# Minibinder variants against a putative Streptomyces acetyltransferase

The target was a putative acetyltransferase from Streptomyces.

Target sequence: MLVRAETRGAGRRAPASGPRPRGNAVPGGEVRVDVSEMTEADLPRVMRLRARAWAAAYAGLVPAAYLDAMDPDTDARDRAAWFRASRGRVTDLLACDAEGELLGWASYGLPRPGEGPAGELFTLYAAPERVGTGVGRRLVDEVHGRLAGPVAQWVLEGNHRARRFYERSGYRAEGTRRPDDYRAWGGPVLNELRYVRD

Starting binder sequence: MKTDREIWKEQAIIFAEKVIKELEEKGVEDLDEGQEIYDKYLEEFKEKAPGDPAGIAIKELKSLHFEDVEDIKEFAEIYVELLK

This is the structural model for those sequences.
């Protein structure tokens, strides 16, 4: 599942803080990103990132009631059980800048026996203000470097920005659809599309 | 009145406890049988507590890799312990 805020309407401009020294060969102006494995202490900030990323990417796609029910402090406490219980089976990666600011989060697992060779990308989030700056690409490249075989994931059909991101990252729609049922939240039954990278 | 989060947590505990109980009662040693039991109760959980209010997707639970039946039991036991 990919969650992002769009921010690319203005194109790329230099920040107000002035130009970087020209002795450094960093053309293009991409954000420098360090990727590391998540620890339990990161849960509060990761759940805050998740809530912001969902609000920005899914407003108008999923019901407002679902988005409004996200509570990062409660979610962090509730997710602690999952985090501890899933170590060794799920890997969580964080993207941070040089100052340690959280920029993004990815979560993946190994192929499940009997369901084909693909590993599963469960989560790929970037902070809304960092969409289009290479954070998602850096994370997904790290996931691809860690999984030996194909990688699959589900993307909401109406999330056209995420679908384009995955297509540019070597994924293709595999043809399978599944329901994503929001009726408990006063919303519709939506569809997710299966995307696979060989 | 129970909140959606309290209902979800209760159903998650029931899911994991049912998995543990059936694996033990039947003395399951075959991974495929253990996986079928896990998937059966996960589907029951999905029907009773749809959605992911705690940021845990049921699809993440469905996609876990287990090496043997003891892995399934270990995950479920830890999960129950931490949810309570």
């Amino acid at each position: 599942m990919l969650v992002r805020a769009e921010t690319r309407g203005a194109g790329r401009r230099a920040p107000a803080s002035g130009p970087r020294p020209r002795g450094n060969a960093v053309p293009g102006g991409e954000v420098r990103v360090d990727v590391s494995e998540m620890t339990e202490a990161d849960l509060p900030r990761v759940m805050r990132l998740r809530a912001r990323a969902w609000a920005a990417a899914y407003a108008g796609l999923v019901p407002a009631a679902y988005l409004d029910a996200m509570d990062p402090d409660t979610d962090a406490r509730d997710r602690a059980a999952w985090f501890r219980a899933s170590r060794g089976r799920v890997t969580d990666l964080l993207a941070c800048d040089a100052e340690g600011e959280l920029l993004g989060w990815a979560s993946y697992g190994l192929p499940r026996p009997g369901e084909g060779p693909a590993g599963e990308l469960f989560t790929l989030y970037a902070a809304p203000e960092r969409v289009g700056t290479g954070v998602g690409r850096r994370l997904v490249d790290e996931v691809h470097g860690r999984l030996a075989g194909p990688v699959a994931q589900w993307v909401l059909e109406g999330n056209h920005r995420a679908r384009r991101f995955y297509e540019r990252s070597g994924y293709r729609a595999e043809g399978t659809r599944r329901p994503d049922d929001y009726r408990a939240w006063g919303g519709p039954v939506l569809n997710e599309l299966r995307y696979v990278r060989d | 009145m129970k909140t959606d989060r309290e209902i979800w947590k209760e159903q998650a505990i029931i899911f994991a406890e049912k998995v543990i109980k059936e694996l033990e009662e039947k003395g399951v040693e075959d991974l495929d049988e253990g996986q079928e039991i896990y998937d059966k109760y996960l589907e029951e959980f999905k029907e009773k507590a749809p959605g992911d209010p705690a940021g845990i997707a049921i699809k993440e639970l469905k996609s876990l890799h287990f090496e043997d039946v003891e892995d399934i039991k270990e995950f479920a036991e830890i999960y129950v312990e931490l949810l309570k």

Every structure described here, like every gain, loss or lack of effect, was computed rather than measured.

## 1. D39E and F75D

The starting binder, the first template, received D39E and F75D. Its Asp39, in helix 2, had formed a salt bridge with target Arg112, while Phe75, in helix 4, lay against target Trp82 and Ala85.

Predicted affinity was far lower, and no reliable binding geometry emerged. Replacing an aromatic ring with a charge on a nonpolar surface seemed more disruptive than lengthening an acidic side chain, but the changes were not tested separately.

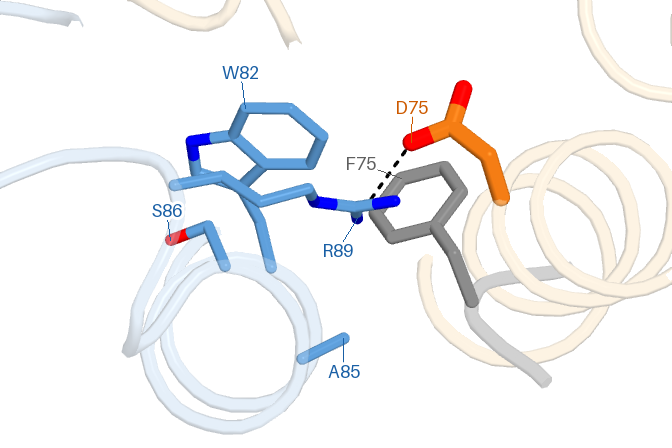
F75D beside target Trp82 and Ala85, with the old side chain gray, the new one orange and target residues blue. Dashes in these pictures mark polar contacts in a single prediction; some don't hold up in repeat predictions, and the text doesn't count them.

## 2. E60Y

E60Y replaced binder Glu60 in helix 3, which paired with target Arg79 and touched target Trp82 and Phe122.

The variant greatly underperformed in silico and could not be placed on the target with confidence. Tyrosine removed the negative charge facing Arg79, and its ring may have been too bulky for the site.

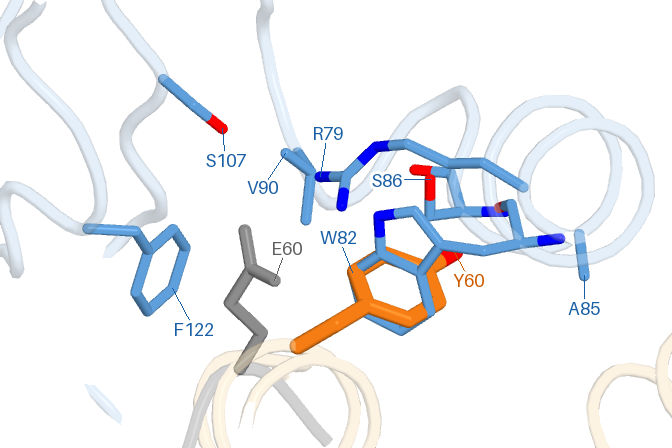
E60Y laid onto the template's pose, near target Arg79, Trp82 and Phe122.

## 3. E60H and K62E

Helix 3 received E60H and K62E together. Glu60 had bridged to target Arg79; Lys62 had made a backbone hydrogen bond to target Arg112, with their positive charges close together.

Much weaker binding was predicted, with no dependable model of the complex. Glutamate should suit a neighboring arginine, so loss of the Glu60 salt bridge was the likelier cause, although neither change was isolated.

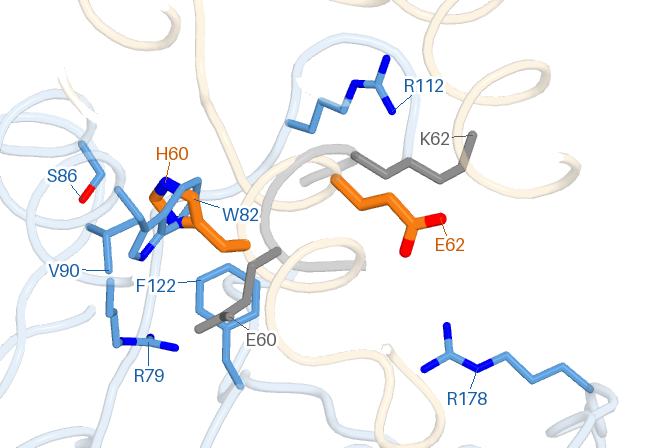
E60H and K62E superimposed on the template's pose, with target Arg79, Trp82 and Arg112.

## 4. E60F

E60F put a nonpolar ring where binder Glu60 had met target Arg79, Trp82 and Phe122.

Predicted affinity fell sharply, and the binder's placement was uncertain. As with tyrosine, the aromatic neighbors apparently could not compensate for a missing carboxylate. The template kept Glu60.

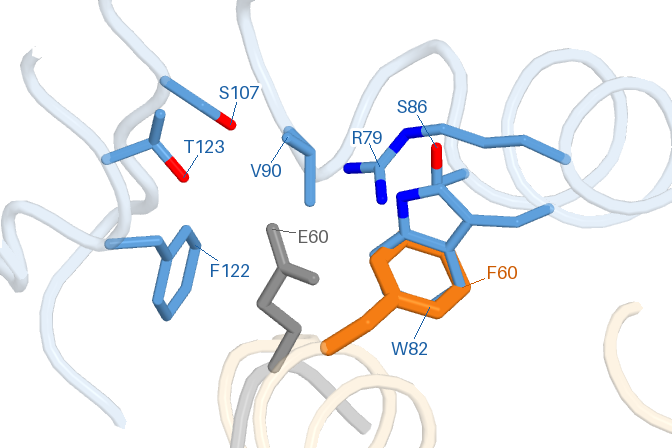
E60F overlaid on the template's pose, among target Arg79, Trp82 and Phe122.

## 5. Q35Y

Q35Y altered helix 2, where binder Gln35 rested against target Arg112.

This variant was predicted to bind much more tightly and became the template. Tyr35 contacted both Arg112 and Pro113 of the target, although binder Leu64 lost contact with target Arg89. A flat ring probably covered the arginine and proline better than a flexible glutamine did.

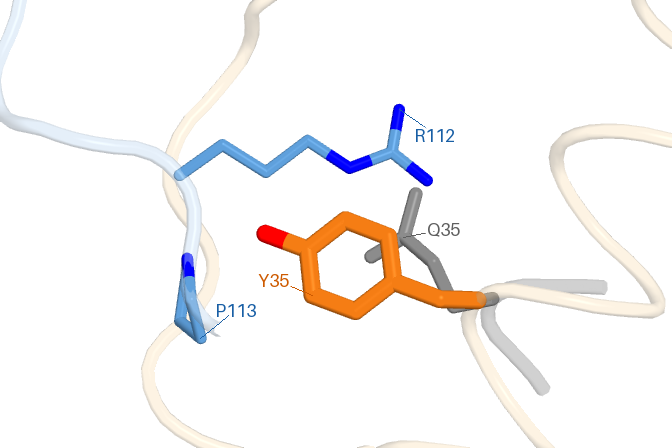
Q35Y next to target Arg112 and Pro113.

## 6. P50L and L64W

P50L and L64W changed two binder loops. Pro50 had no consistent target contact, whereas Leu64 touched target Trp82.

The pair underperformed the template by a wide margin in silico, yielding no trustworthy bound structure. Tryptophan may have crowded the interface, or removing proline may have loosened its loop.

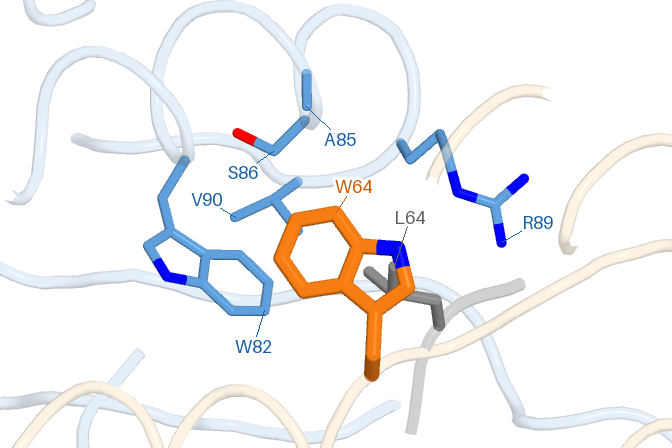
L64W near target Trp82, Ser86 and Arg89.

## 7. K59R

K59R retained the positive charge of Lys59 in helix 3, which formed a salt bridge with target Glu192 and lay against the like-charged target Arg178.

Predicted affinity was essentially unchanged. Arg59 kept both the salt bridge and the nearby like charge, which probably explained the tie, while binder Leu64 regained contact with target Arg89. The change was not adopted.

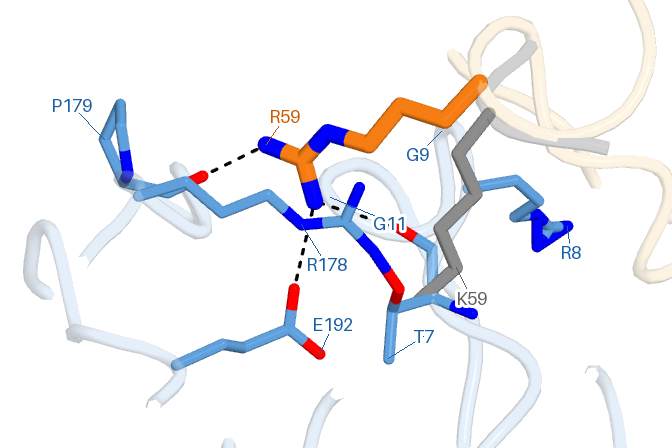
K59R with target Arg178 and Glu192.

## 8. D39A

D39A removed the helix 2 carboxylate that paired with target Arg112.

The variant was predicted to bind more weakly, so Asp39 stayed. Ala39 made no lasting target contact. Binder Pro53 gained a backbone hydrogen bond to target Arg50 and a contact with target Ala69, but these apparently did not offset the lost salt bridge.

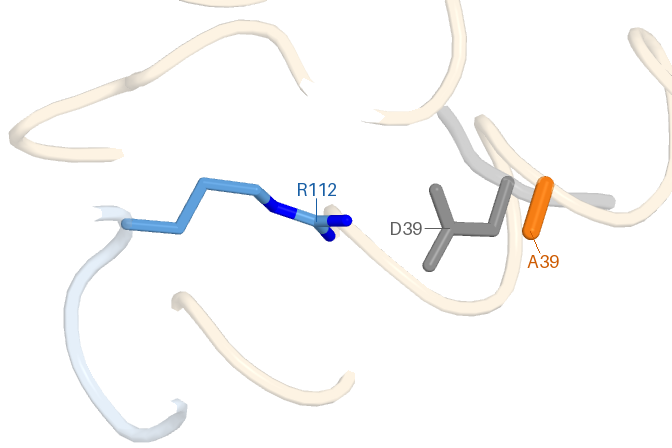
D39A beside target Arg112.

## 9. D71N and L83F

D71N and L83F both lay in helix 4, where Asp71 formed a salt bridge with target Arg89 and Leu83 touched target Ala81.

Predicted affinity was lower, and neither change was kept. Asn71 still contacted Arg89, including through a backbone hydrogen bond, but lacked the charge pairing. Phe83 reached target Asp78 as well as Ala81, and binder Lys9 gained a salt bridge to Asp78. Either neutralizing Asp71 or placing a large nonpolar ring beside an acid could have been responsible.

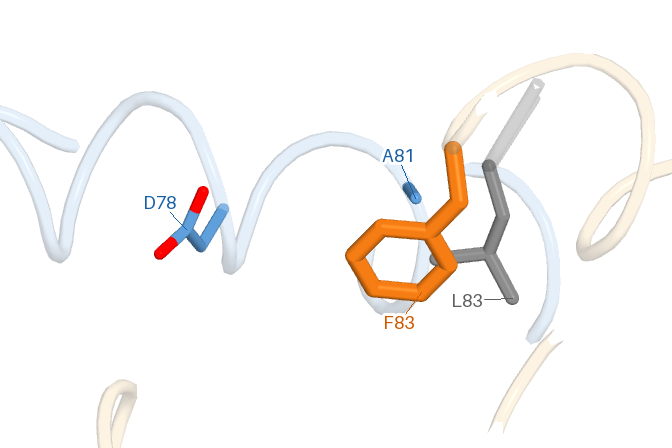
L83F alongside target Asp78 and Ala81.

## 10. D52Y and G55K

D52Y and G55K altered the beginning of helix 3. Asp52 only grazed target Tyr66 and Trp185, and the Gly55 backbone hydrogen-bonded to target Arg79.

The variant far outperformed the template in silico and replaced it. Tyr52 nestled against target Tyr66, Ala69, Met70 and Asp75, hydrogen-bonding to Arg50 and Asp75. Lys55 lay along target Tyr66, Tyr182 and Trp185, with a salt bridge to Asp180 and a hydrogen bond to the Asp181 backbone.

Elsewhere, binder Trp8 and Leu64 gained contacts, while Ile56 parted from target Arg79 and Glu60 from target Phe122. The two larger side chains probably filled unused space with complementary chemistry, though their separate contributions remained unknown.

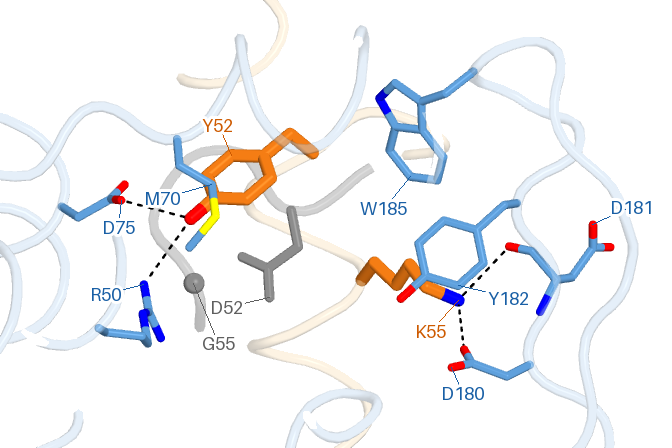
D52Y and G55K, with the old binder laid onto the new pose, near target Arg50, Asp75, Asp180 and Trp185.

## 11. L83Q

L83Q introduced a polar side chain at the end of helix 4, where Leu83 touched target Ala81.

The variant matched the template in silico and was not carried forward. Gln83 preserved that contact, suggesting that leucine was not essential. Binder Tyr79 lost contact with Ala81, and Tyr52 traded its hydrogen bond to target Arg50 for one to the target Asp71 backbone.

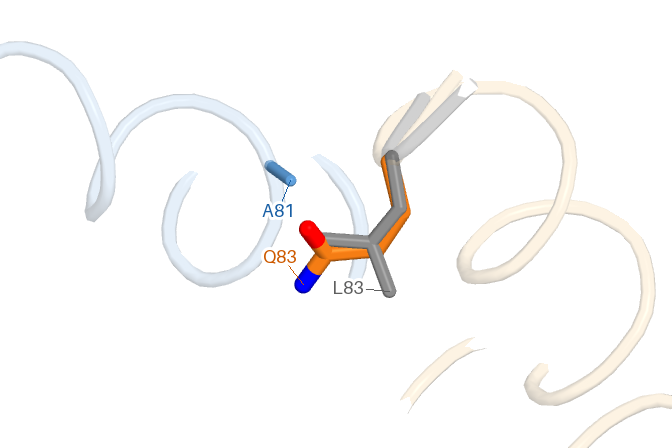
L83Q next to target Ala81.

## 12. L31G and E60R

L31G was combined with E60R. Leu31, in helix 2, brushed target Pro113, while binder Glu60 paired with target Arg79 and touched Trp82.

Predicted binding was far weaker, and no convincing complex formed. Arg60 would be expected to repel Arg79, consistent with the losses accompanying every other Glu60 replacement. Glycine might also have destabilized helix 2.

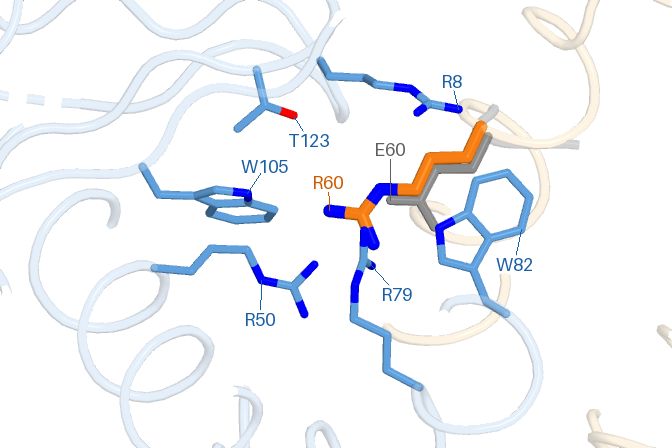
E60R placed onto the template's pose, near target Arg50, Arg79 and Trp82.

## 13. K62V and L82G

K62V and L82G shortened two binder side chains. Lys62, in helix 3, lay against the like-charged target Arg112 and hydrogen-bonded to it through the backbone. Leu82, in helix 4, contacted target Ala81, Arg84 and Ala85.

Predicted affinity was higher, and both changes entered the template. Val62 kept the backbone hydrogen bond, whereas Gly82 scarcely reached the target. Binder Ile78 gained contact with target Arg84, and Lys9 with target Asp78; Tyr52 again switched a hydrogen bond from target Arg50 to target Asp71. Relief of charge repulsion was a plausible explanation, but neither change was tested alone.

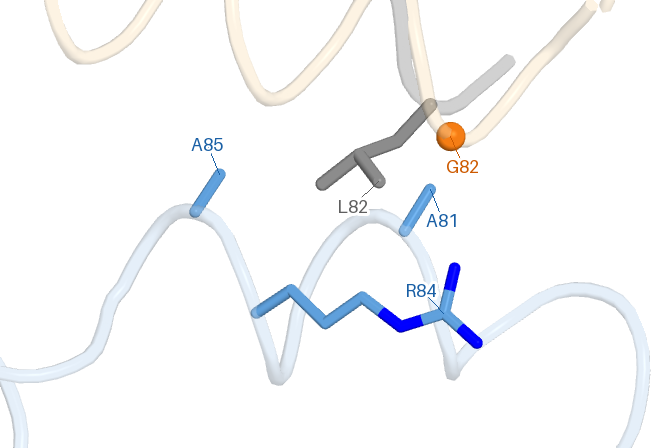
L82G opposite target Ala81, Arg84 and Ala85.

## 14. R5D

R5D reversed a charge in helix 1, where Arg5 touched target Thr74 and formed salt bridges with target Asp75 and Asp78.

Predicted affinity stayed about the same, and Arg5 was retained. Asp5 lost those interactions and sat near the like-charged Asp78, so the contacts did not explain the neutral result.

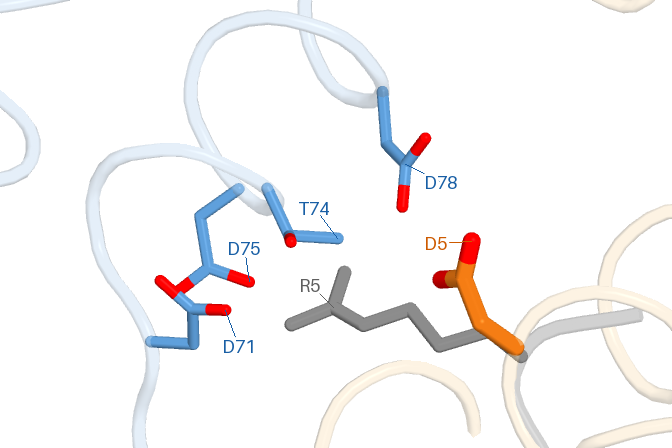
R5D near target Thr74, Asp75 and Asp78.

## 15. G51I and L64Y

G51I and L64Y enlarged two binder loop residues. Gly51 had made only glancing contact with target Trp185, and Leu64 rested against target Trp82 and Arg89.

The variant underperformed heavily in silico and was set aside. Ile51 contacted target Asp181 and made a backbone hydrogen bond to Trp185. Tyr64 touched target Trp82, Ser86, Arg89 and Val90 and hydrogen-bonded to the Ala85 backbone.

However, binder Tyr52 no longer pressed against target Asp75, Lys55 lost its hydrogen bond to target Asp181, and Lys9 left target Asp78. The added bulk may have displaced better interactions, or the loop may have needed glycine's flexibility.

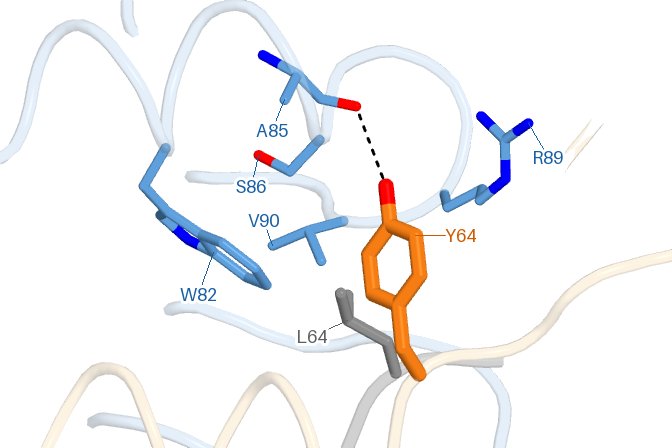
L64Y among target Trp82, Ala85, Ser86, Arg89 and Val90.

## The final design and what the target favors

Variant 13 was the best design, carrying Q35Y, D52Y, G55K, K62V and L82G. It was predicted to bind far more tightly than the starting binder, with a confidently modelled interface.

Final sequence: MKTDREIWKEQAIIFAEKVIKELEEKGVEDLDEGYEIYDKYLEEFKEKAPGYPAKIAIKELVSLHFEDVEDIKEFAEIYVEGLK

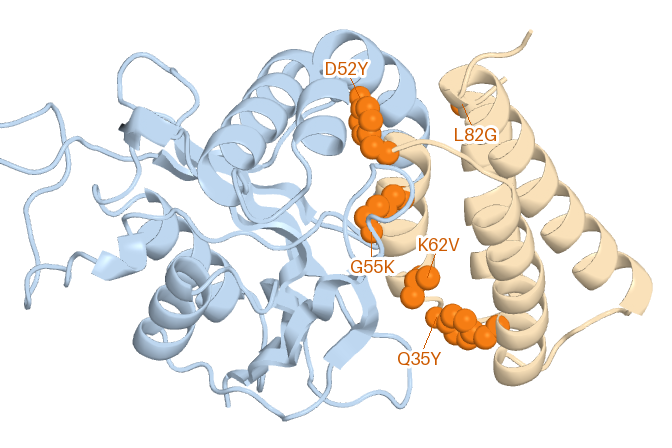
The final complex, with the target pale blue, the binder pale orange and side chains differing from the start shown as orange spheres.

The predictions favored acidic binder residues facing the target's arginines: above all Glu60 at Arg79, then Asp39 at Arg112 and, less certainly, Asp71 at Arg89. They also favored Tyr35 against target Arg112 and Pro113, and the combination of Tyr52 near target Met70 and Asp75 with Lys55 reaching past aromatic rings to target Asp180.

Paired changes gave more tentative support to nonpolar Leu64 and Phe75 around target Trp82, and to uncharged Val62 together with Gly82. Binder positions 5, 59 and 83 tolerated the single changes tried.

The models argued against aromatic or basic residues at position 60 and, less directly, against a charge at 75 or large rings at 64. Extra contacts alone did not ensure higher predicted affinity.